Engineer: The target is the ribosome-associated translation inhibitor RaiA from Candidatus Saccharibacteria: MIEKIDISGSNYKVEESFQKYATKRIGKLDRYLPRGNKKDVVAKIVVTEVNRSHGNKYEISVAMEIPGGKVIAAKDECSNVFAGIDILEAKLTGQIRRYKIESNPHLRKNPFMRLFHRDK

The starting design is a 63-residue minibinder: GPGDLTPEEAQIIAEGAAELRAMKSPEFIQEIKDFIRNFAPEHVRPVVERVVNEVLDEIAAEQ

How does it sit?

Analyst: All structures and shifts in binding here are computed, not measured. Binder helix 1 lies against target Pro111, Phe112 and Leu115, with salt bridges to Arg114 and Arg118. Helix 2 reaches target Tyr32 and residues from Thr93 to Phe116. The following loop rests on target Phe116, and helix 3 meets target Phe112 and Leu115.

Engineer: What happens in round 1, with the binder changes p.Met23Gln and p.Ile36Thr?

Analyst: Met23 grazes target Pro111, and Ile36 touches target Phe112 and Phe116. Predicted binding is essentially unchanged, so the baseline stays. Gln23 has no steady contact and Thr36 keeps only Phe116, suggesting that neither original side chain is essential.

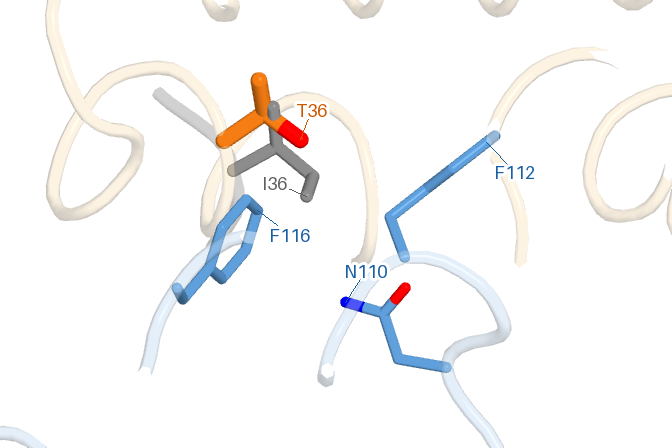
The p.Ile36Thr change, with the old side chain gray, the new one orange and target Asn110, Phe112 and Phe116 blue. Each close-up shows one of several predicted models, with close polar atoms joined by dashes; the description keeps to bonds found in a majority of the models.

Engineer: And p.Pro41Ile in the loop?

Analyst: Pro41 rests on target Phe116. The variant ranks worse. It has no reliable pose, so I can only infer that proline's rigidity helps shape the loop.

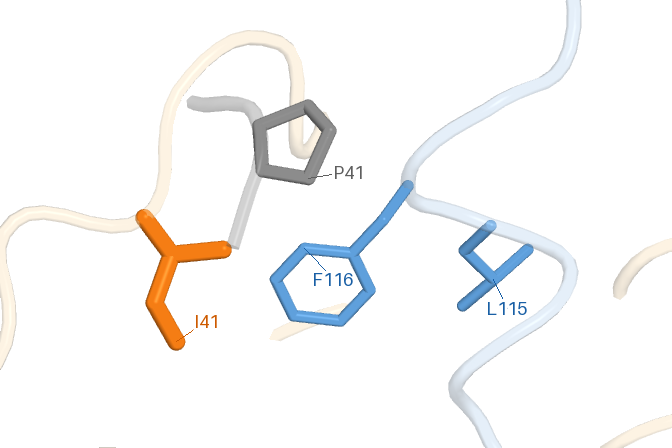
The p.Pro41Ile variant laid onto the baseline pose, with target Leu115 and Phe116.

Engineer: What about p.Phe39Met in helix 2?

Analyst: Phe39 touches target Tyr32, Thr93, Arg97, Lys100 and Phe116. Predicted binding is reduced, and the binder's placement becomes uncertain. A flexible chain may be a poor substitute for the broad, flat ring.

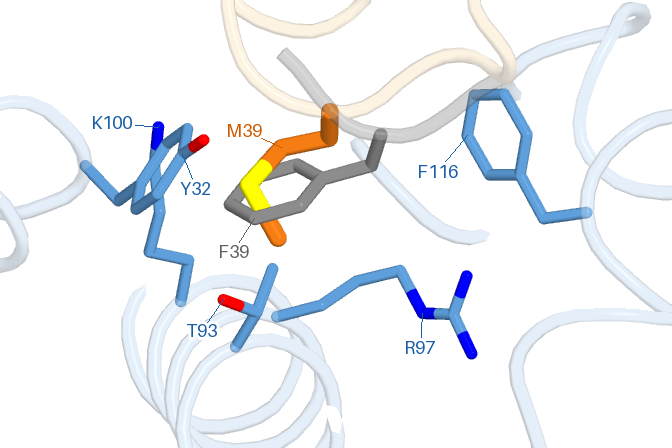
The p.Phe39Met change with target Tyr32, Thr93, Arg97, Lys100 and Phe116.

Engineer: Round 4 is p.Ala40Ile. How does it fare?

Analyst: Ala40, in the loop, sits against target Phe116. This is a poorer predicted binder, with no dependable pose. There may be too little room for a branched side chain.

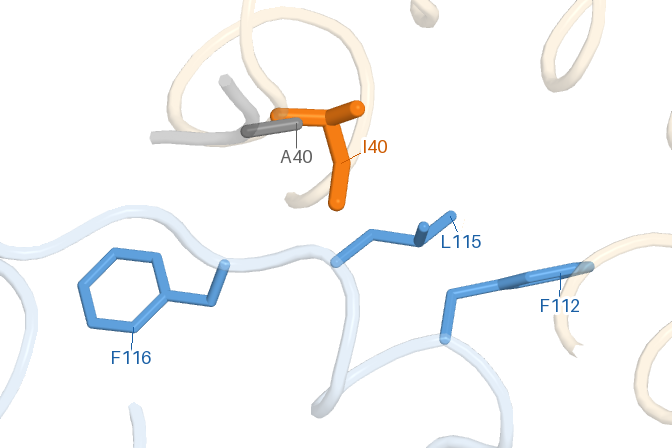
The p.Ala40Ile change with target Phe112, Leu115 and Phe116.

Engineer: And p.Phe35Val?

Analyst: From helix 2, Phe35 contacts target Arg97, Ile101, Leu107 and Phe116. The variant ranks about level and is not kept. Val35 retains Leu107 and Phe116 and picks up target Lys100 and Met113, so a smaller hydrophobic residue seems able to serve here.

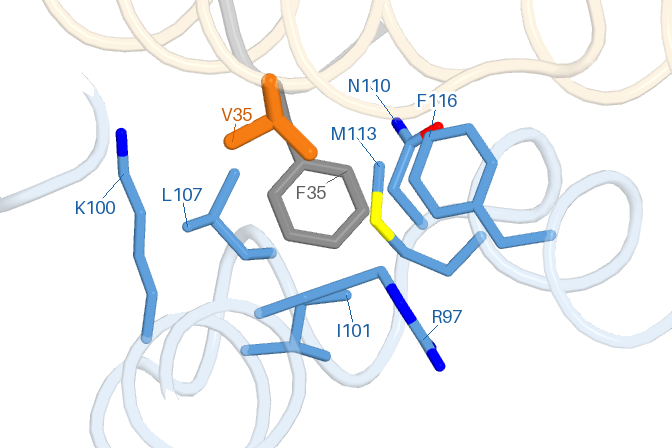
The p.Phe35Val change with target Arg97, Lys100, Ile101, Leu107, Met113 and Phe116.

Engineer: What does pairing p.Phe35Gln with p.Pro41Met do?

Analyst: Phe35 sits in that same patch, sharing target Phe116 with Pro41. The pair is predicted to bind more weakly and cannot be placed with confidence. Added polarity, a looser loop or both could be responsible.

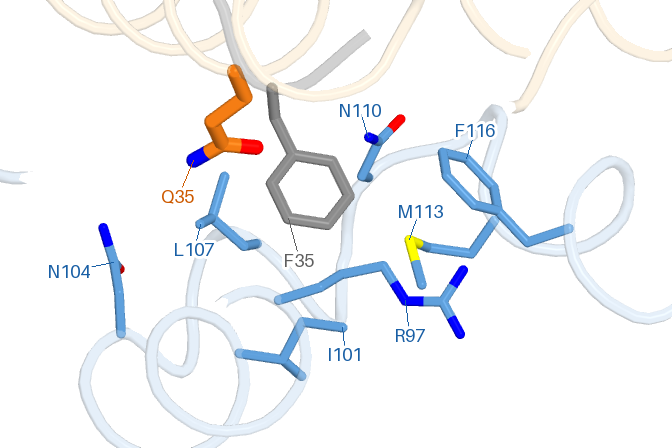
The p.Phe35Gln change laid onto the baseline pose, with target Arg97, Ile101, Leu107 and Phe116.

Engineer: Round 7 combines p.Ile36Ala and p.Asn38His, both in helix 2.

Analyst: Ile36 touches target Phe112 and Phe116, and Asn38 touches target Tyr32. This design ranks better and becomes the baseline. Ala36 keeps Phe116 and His38 keeps Tyr32, while in helix 1, binder Ile12 and Glu15 gain target Pro111 and Ile13 gains target Phe112. Some contacts go, including binder Phe39 with target Lys100. Alanine may let the helices resettle, or histidine may suit the tyrosine ring, but neither change can be credited alone.

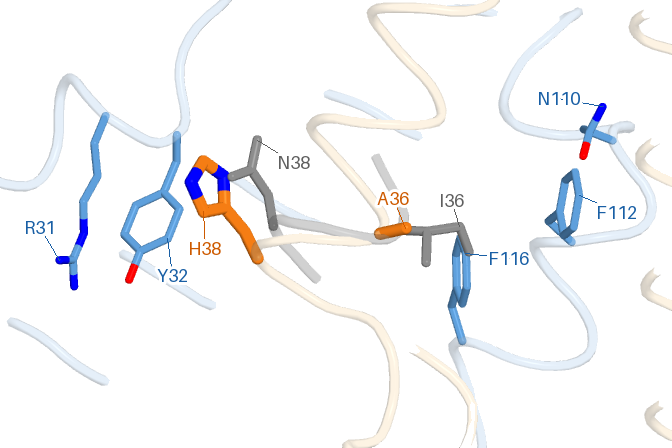
The p.Ile36Ala and p.Asn38His changes with target Tyr32, Phe112 and Phe116.

Engineer: How does p.Phe39Met do on this baseline?

Analyst: Phe39 now lies against target Tyr32 and Arg97. The variant ranks far worse and has no trustworthy pose, again suggesting that the ring matters.

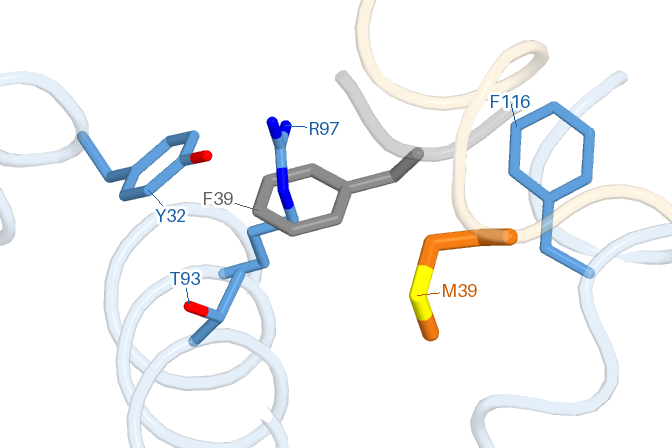
The p.Phe39Met change with target Tyr32, Thr93, Arg97 and Phe116.

Engineer: And p.Glu19His in helix 1?

Analyst: Glu19 hydrogen-bonds to target Asn110 and leans on it and Pro111. Predicted binding is improved, and the change is carried forward. His19 makes the same contacts, while binder Phe28 loses target Leu107, so the contacts do not explain the gain.

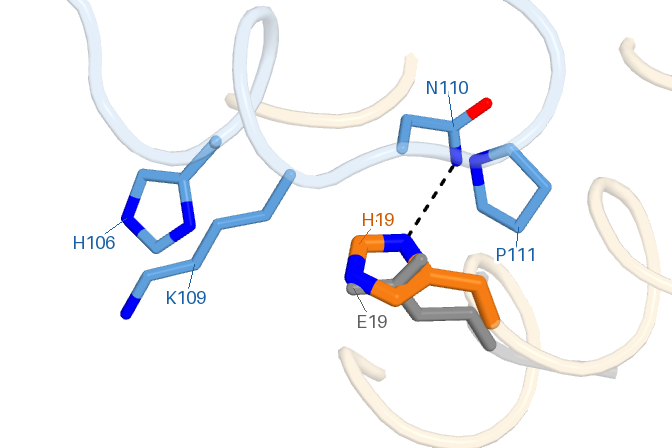
The p.Glu19His change with target His106, Lys109, Asn110 and Pro111.

Engineer: Round 10 is p.Phe39Leu. What follows?

Analyst: Phe39 still touches target Tyr32 and Arg97. Leucine gives a much poorer predicted binder, with no reliable placement. Hydrophobicity alone seems insufficient, perhaps because tyrosine and arginine both pack well against an aromatic face.

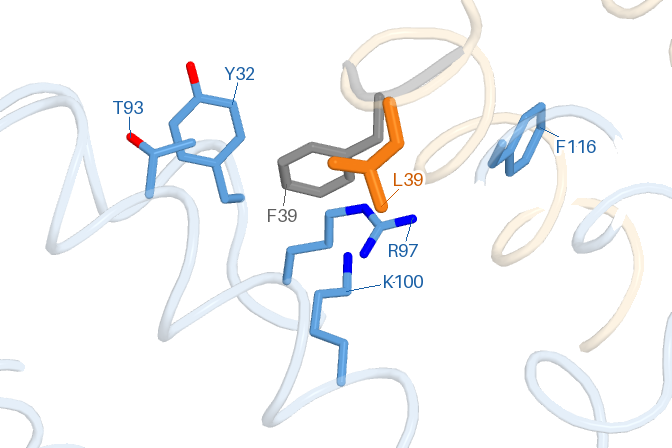
The p.Phe39Leu variant laid onto the baseline pose, with target Tyr32, Thr93 and Arg97.

Engineer: What about p.Gly16Lys?

Analyst: Gly16, in helix 1, only brushes target Asn110, Pro111 and Phe112. Predicted binding is greatly reduced, and the pose is unresolved. Having no side chain probably lets the helix approach closely here.

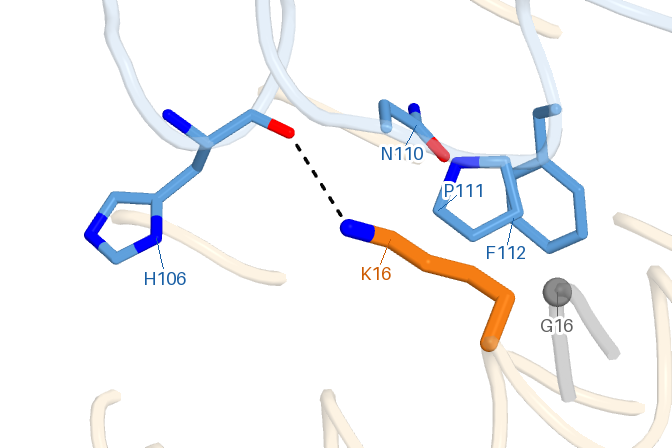
The p.Gly16Lys change with target His106, Asn110, Pro111 and Phe112.

Engineer: And p.Phe39Met together with p.Ala40Gly?

Analyst: Phe39 meets target Tyr32 and Arg97, and Ala40 meets target Phe116. The pair ranks far worse, without a credible pose. Methionine already fares badly alone, so glycine evidently fails to rescue it, though its own effect is unknown.

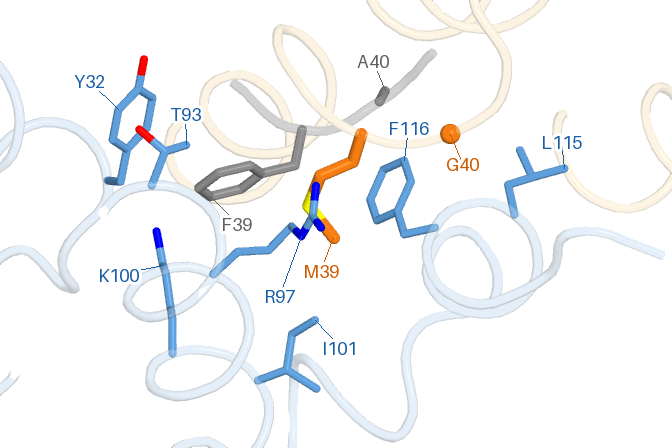
The p.Phe39Met and p.Ala40Gly changes with target Tyr32, Arg97, Leu115 and Phe116.

Engineer: Round 13 is p.Phe28Asp. How does it compare?

Analyst: Phe28, in helix 2, rests on target His106. The variant is predicted to bind much more tightly and becomes the baseline. Asp28 keeps that contact and adds a hydrogen bond to the histidine. Binder Glu31 also gains contact with target Pro34 and a hydrogen bond to the backbone of target Arg35. A short polar partner may suit His106 and help seat helix 2.

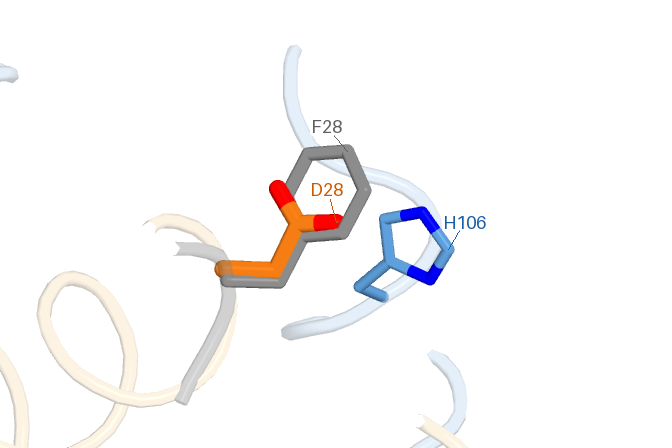
The p.Phe28Asp change with target His106.

Engineer: What does p.Asp34Tyr do?

Analyst: Asp34, in helix 2, forms a salt bridge with target Arg35. The change ranks far worse. Tyr34 hydrogen-bonds to target Lys38 instead, and binder Ile13, Gln30 and Glu31 lose their packing against target Phe112, Arg35 and Pro34, respectively. The charge pair probably anchors this edge of the interface.

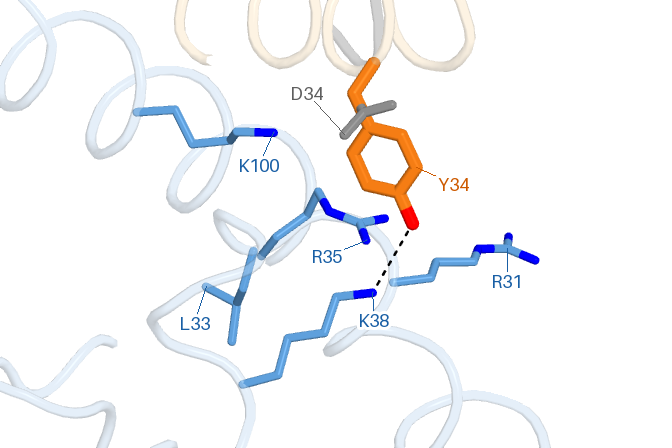
The p.Asp34Tyr change with target Arg31, Arg35 and Lys38.

Engineer: And p.Phe35Asn?

Analyst: Here Phe35 touches target Arg97, Lys100, Ile101, Leu107, Met113 and Phe116. Predicted binding is sharply reduced. Asn35 keeps only Leu107. Since valine is tolerated in the starting design, polarity is a likelier cause than size alone.

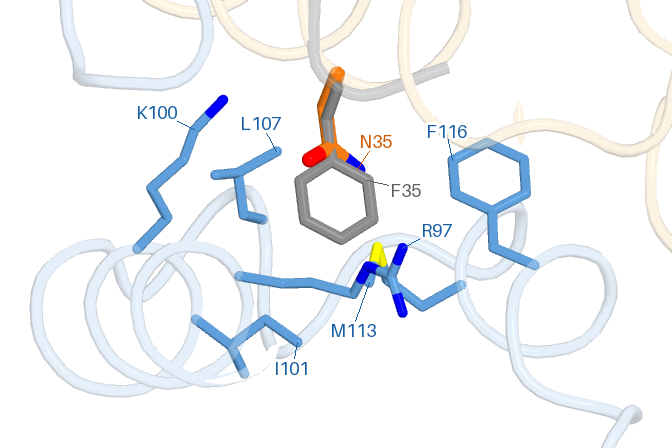
The p.Phe35Asn change with target Arg97, Lys100, Ile101, Leu107, Met113 and Phe116.

Engineer: How about p.Gly16Thr?

Analyst: Gly16 still skims target Asn110, Pro111 and Phe112. This variant is predicted to bind far more weakly. Thr16 touches Phe112 and hydrogen-bonds to its backbone, and binder Glu8 gains a salt bridge with target Arg118. However, binder Ile13 and Leu20 come off Phe112, and Ile13 also leaves target Leu115. Even a modest side chain may wedge the helix away, outweighing the new bonds.

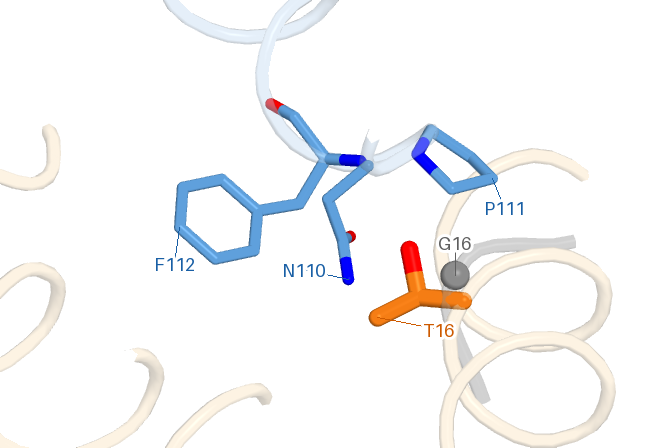
The p.Gly16Thr change with target Asn110, Pro111 and Phe112.

Engineer: Round 17 pairs p.Ile12Leu with p.Leu20Gln in helix 1.

Analyst: Ile12 contacts target Pro111, Arg114 and Leu115, and Leu20 contacts target Phe112. The pair ranks far worse. Leu12 loses Pro111, and Gln20 hardly reaches target Asn110 and Phe112. Binder His19 and Glu31 also lose their hydrogen bonds to the target. Looser hydrophobic packing is plausible, but the two effects cannot be separated.

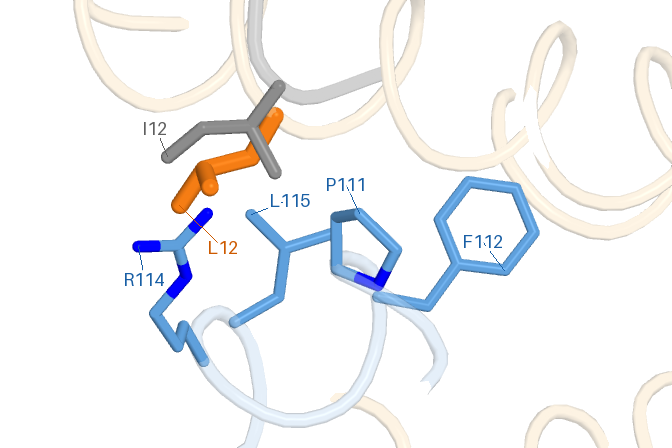
The p.Ile12Leu change with target Pro111, Phe112, Arg114 and Leu115.

Engineer: Which design is best overall?

Analyst: The round 13 design, carrying p.Glu19His, p.Phe28Asp, p.Ile36Ala and p.Asn38His. It ranks far better than the start and has a confidently predicted interface. Its sequence is: GPGDLTPEEAQIIAEGAAHLRAMKSPEDIQEIKDFARHFAPEHVRPVVERVVNEVLDEIAAEQ

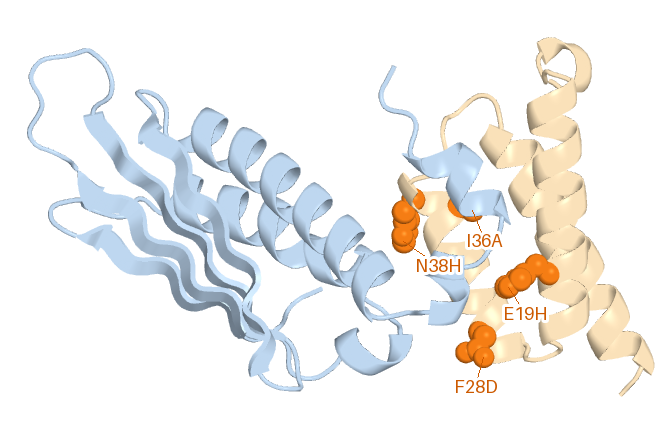
The whole final complex, with the target pale blue, the binder pale orange and side chains that differ from the start as orange spheres.

Engineer: So what does this target want from a binder?

Analyst: The predictions favor a hydrophobic center, with binder Ile12, Ile13, Leu20 and the helix 3 valines covering target Pro111, Phe112 and Leu115. They favor phenylalanine at binder position 39, against target Tyr32 and Arg97, and a nonpolar residue at 35, against target Leu107 and Phe116. Binder Gly16, Ala40 and Pro41 are best retained, probably for close fit and loop shape.

Around that center, they favor aspartates at binder positions 28 and 34, facing target His106 and Arg35. Binder His19 is also preferred, as is Ala36 together with His38. They disfavor added bulk at binder positions 16 and 40, methionine or leucine at 39, a polar residue at 35, and loss of the salt bridge at 34.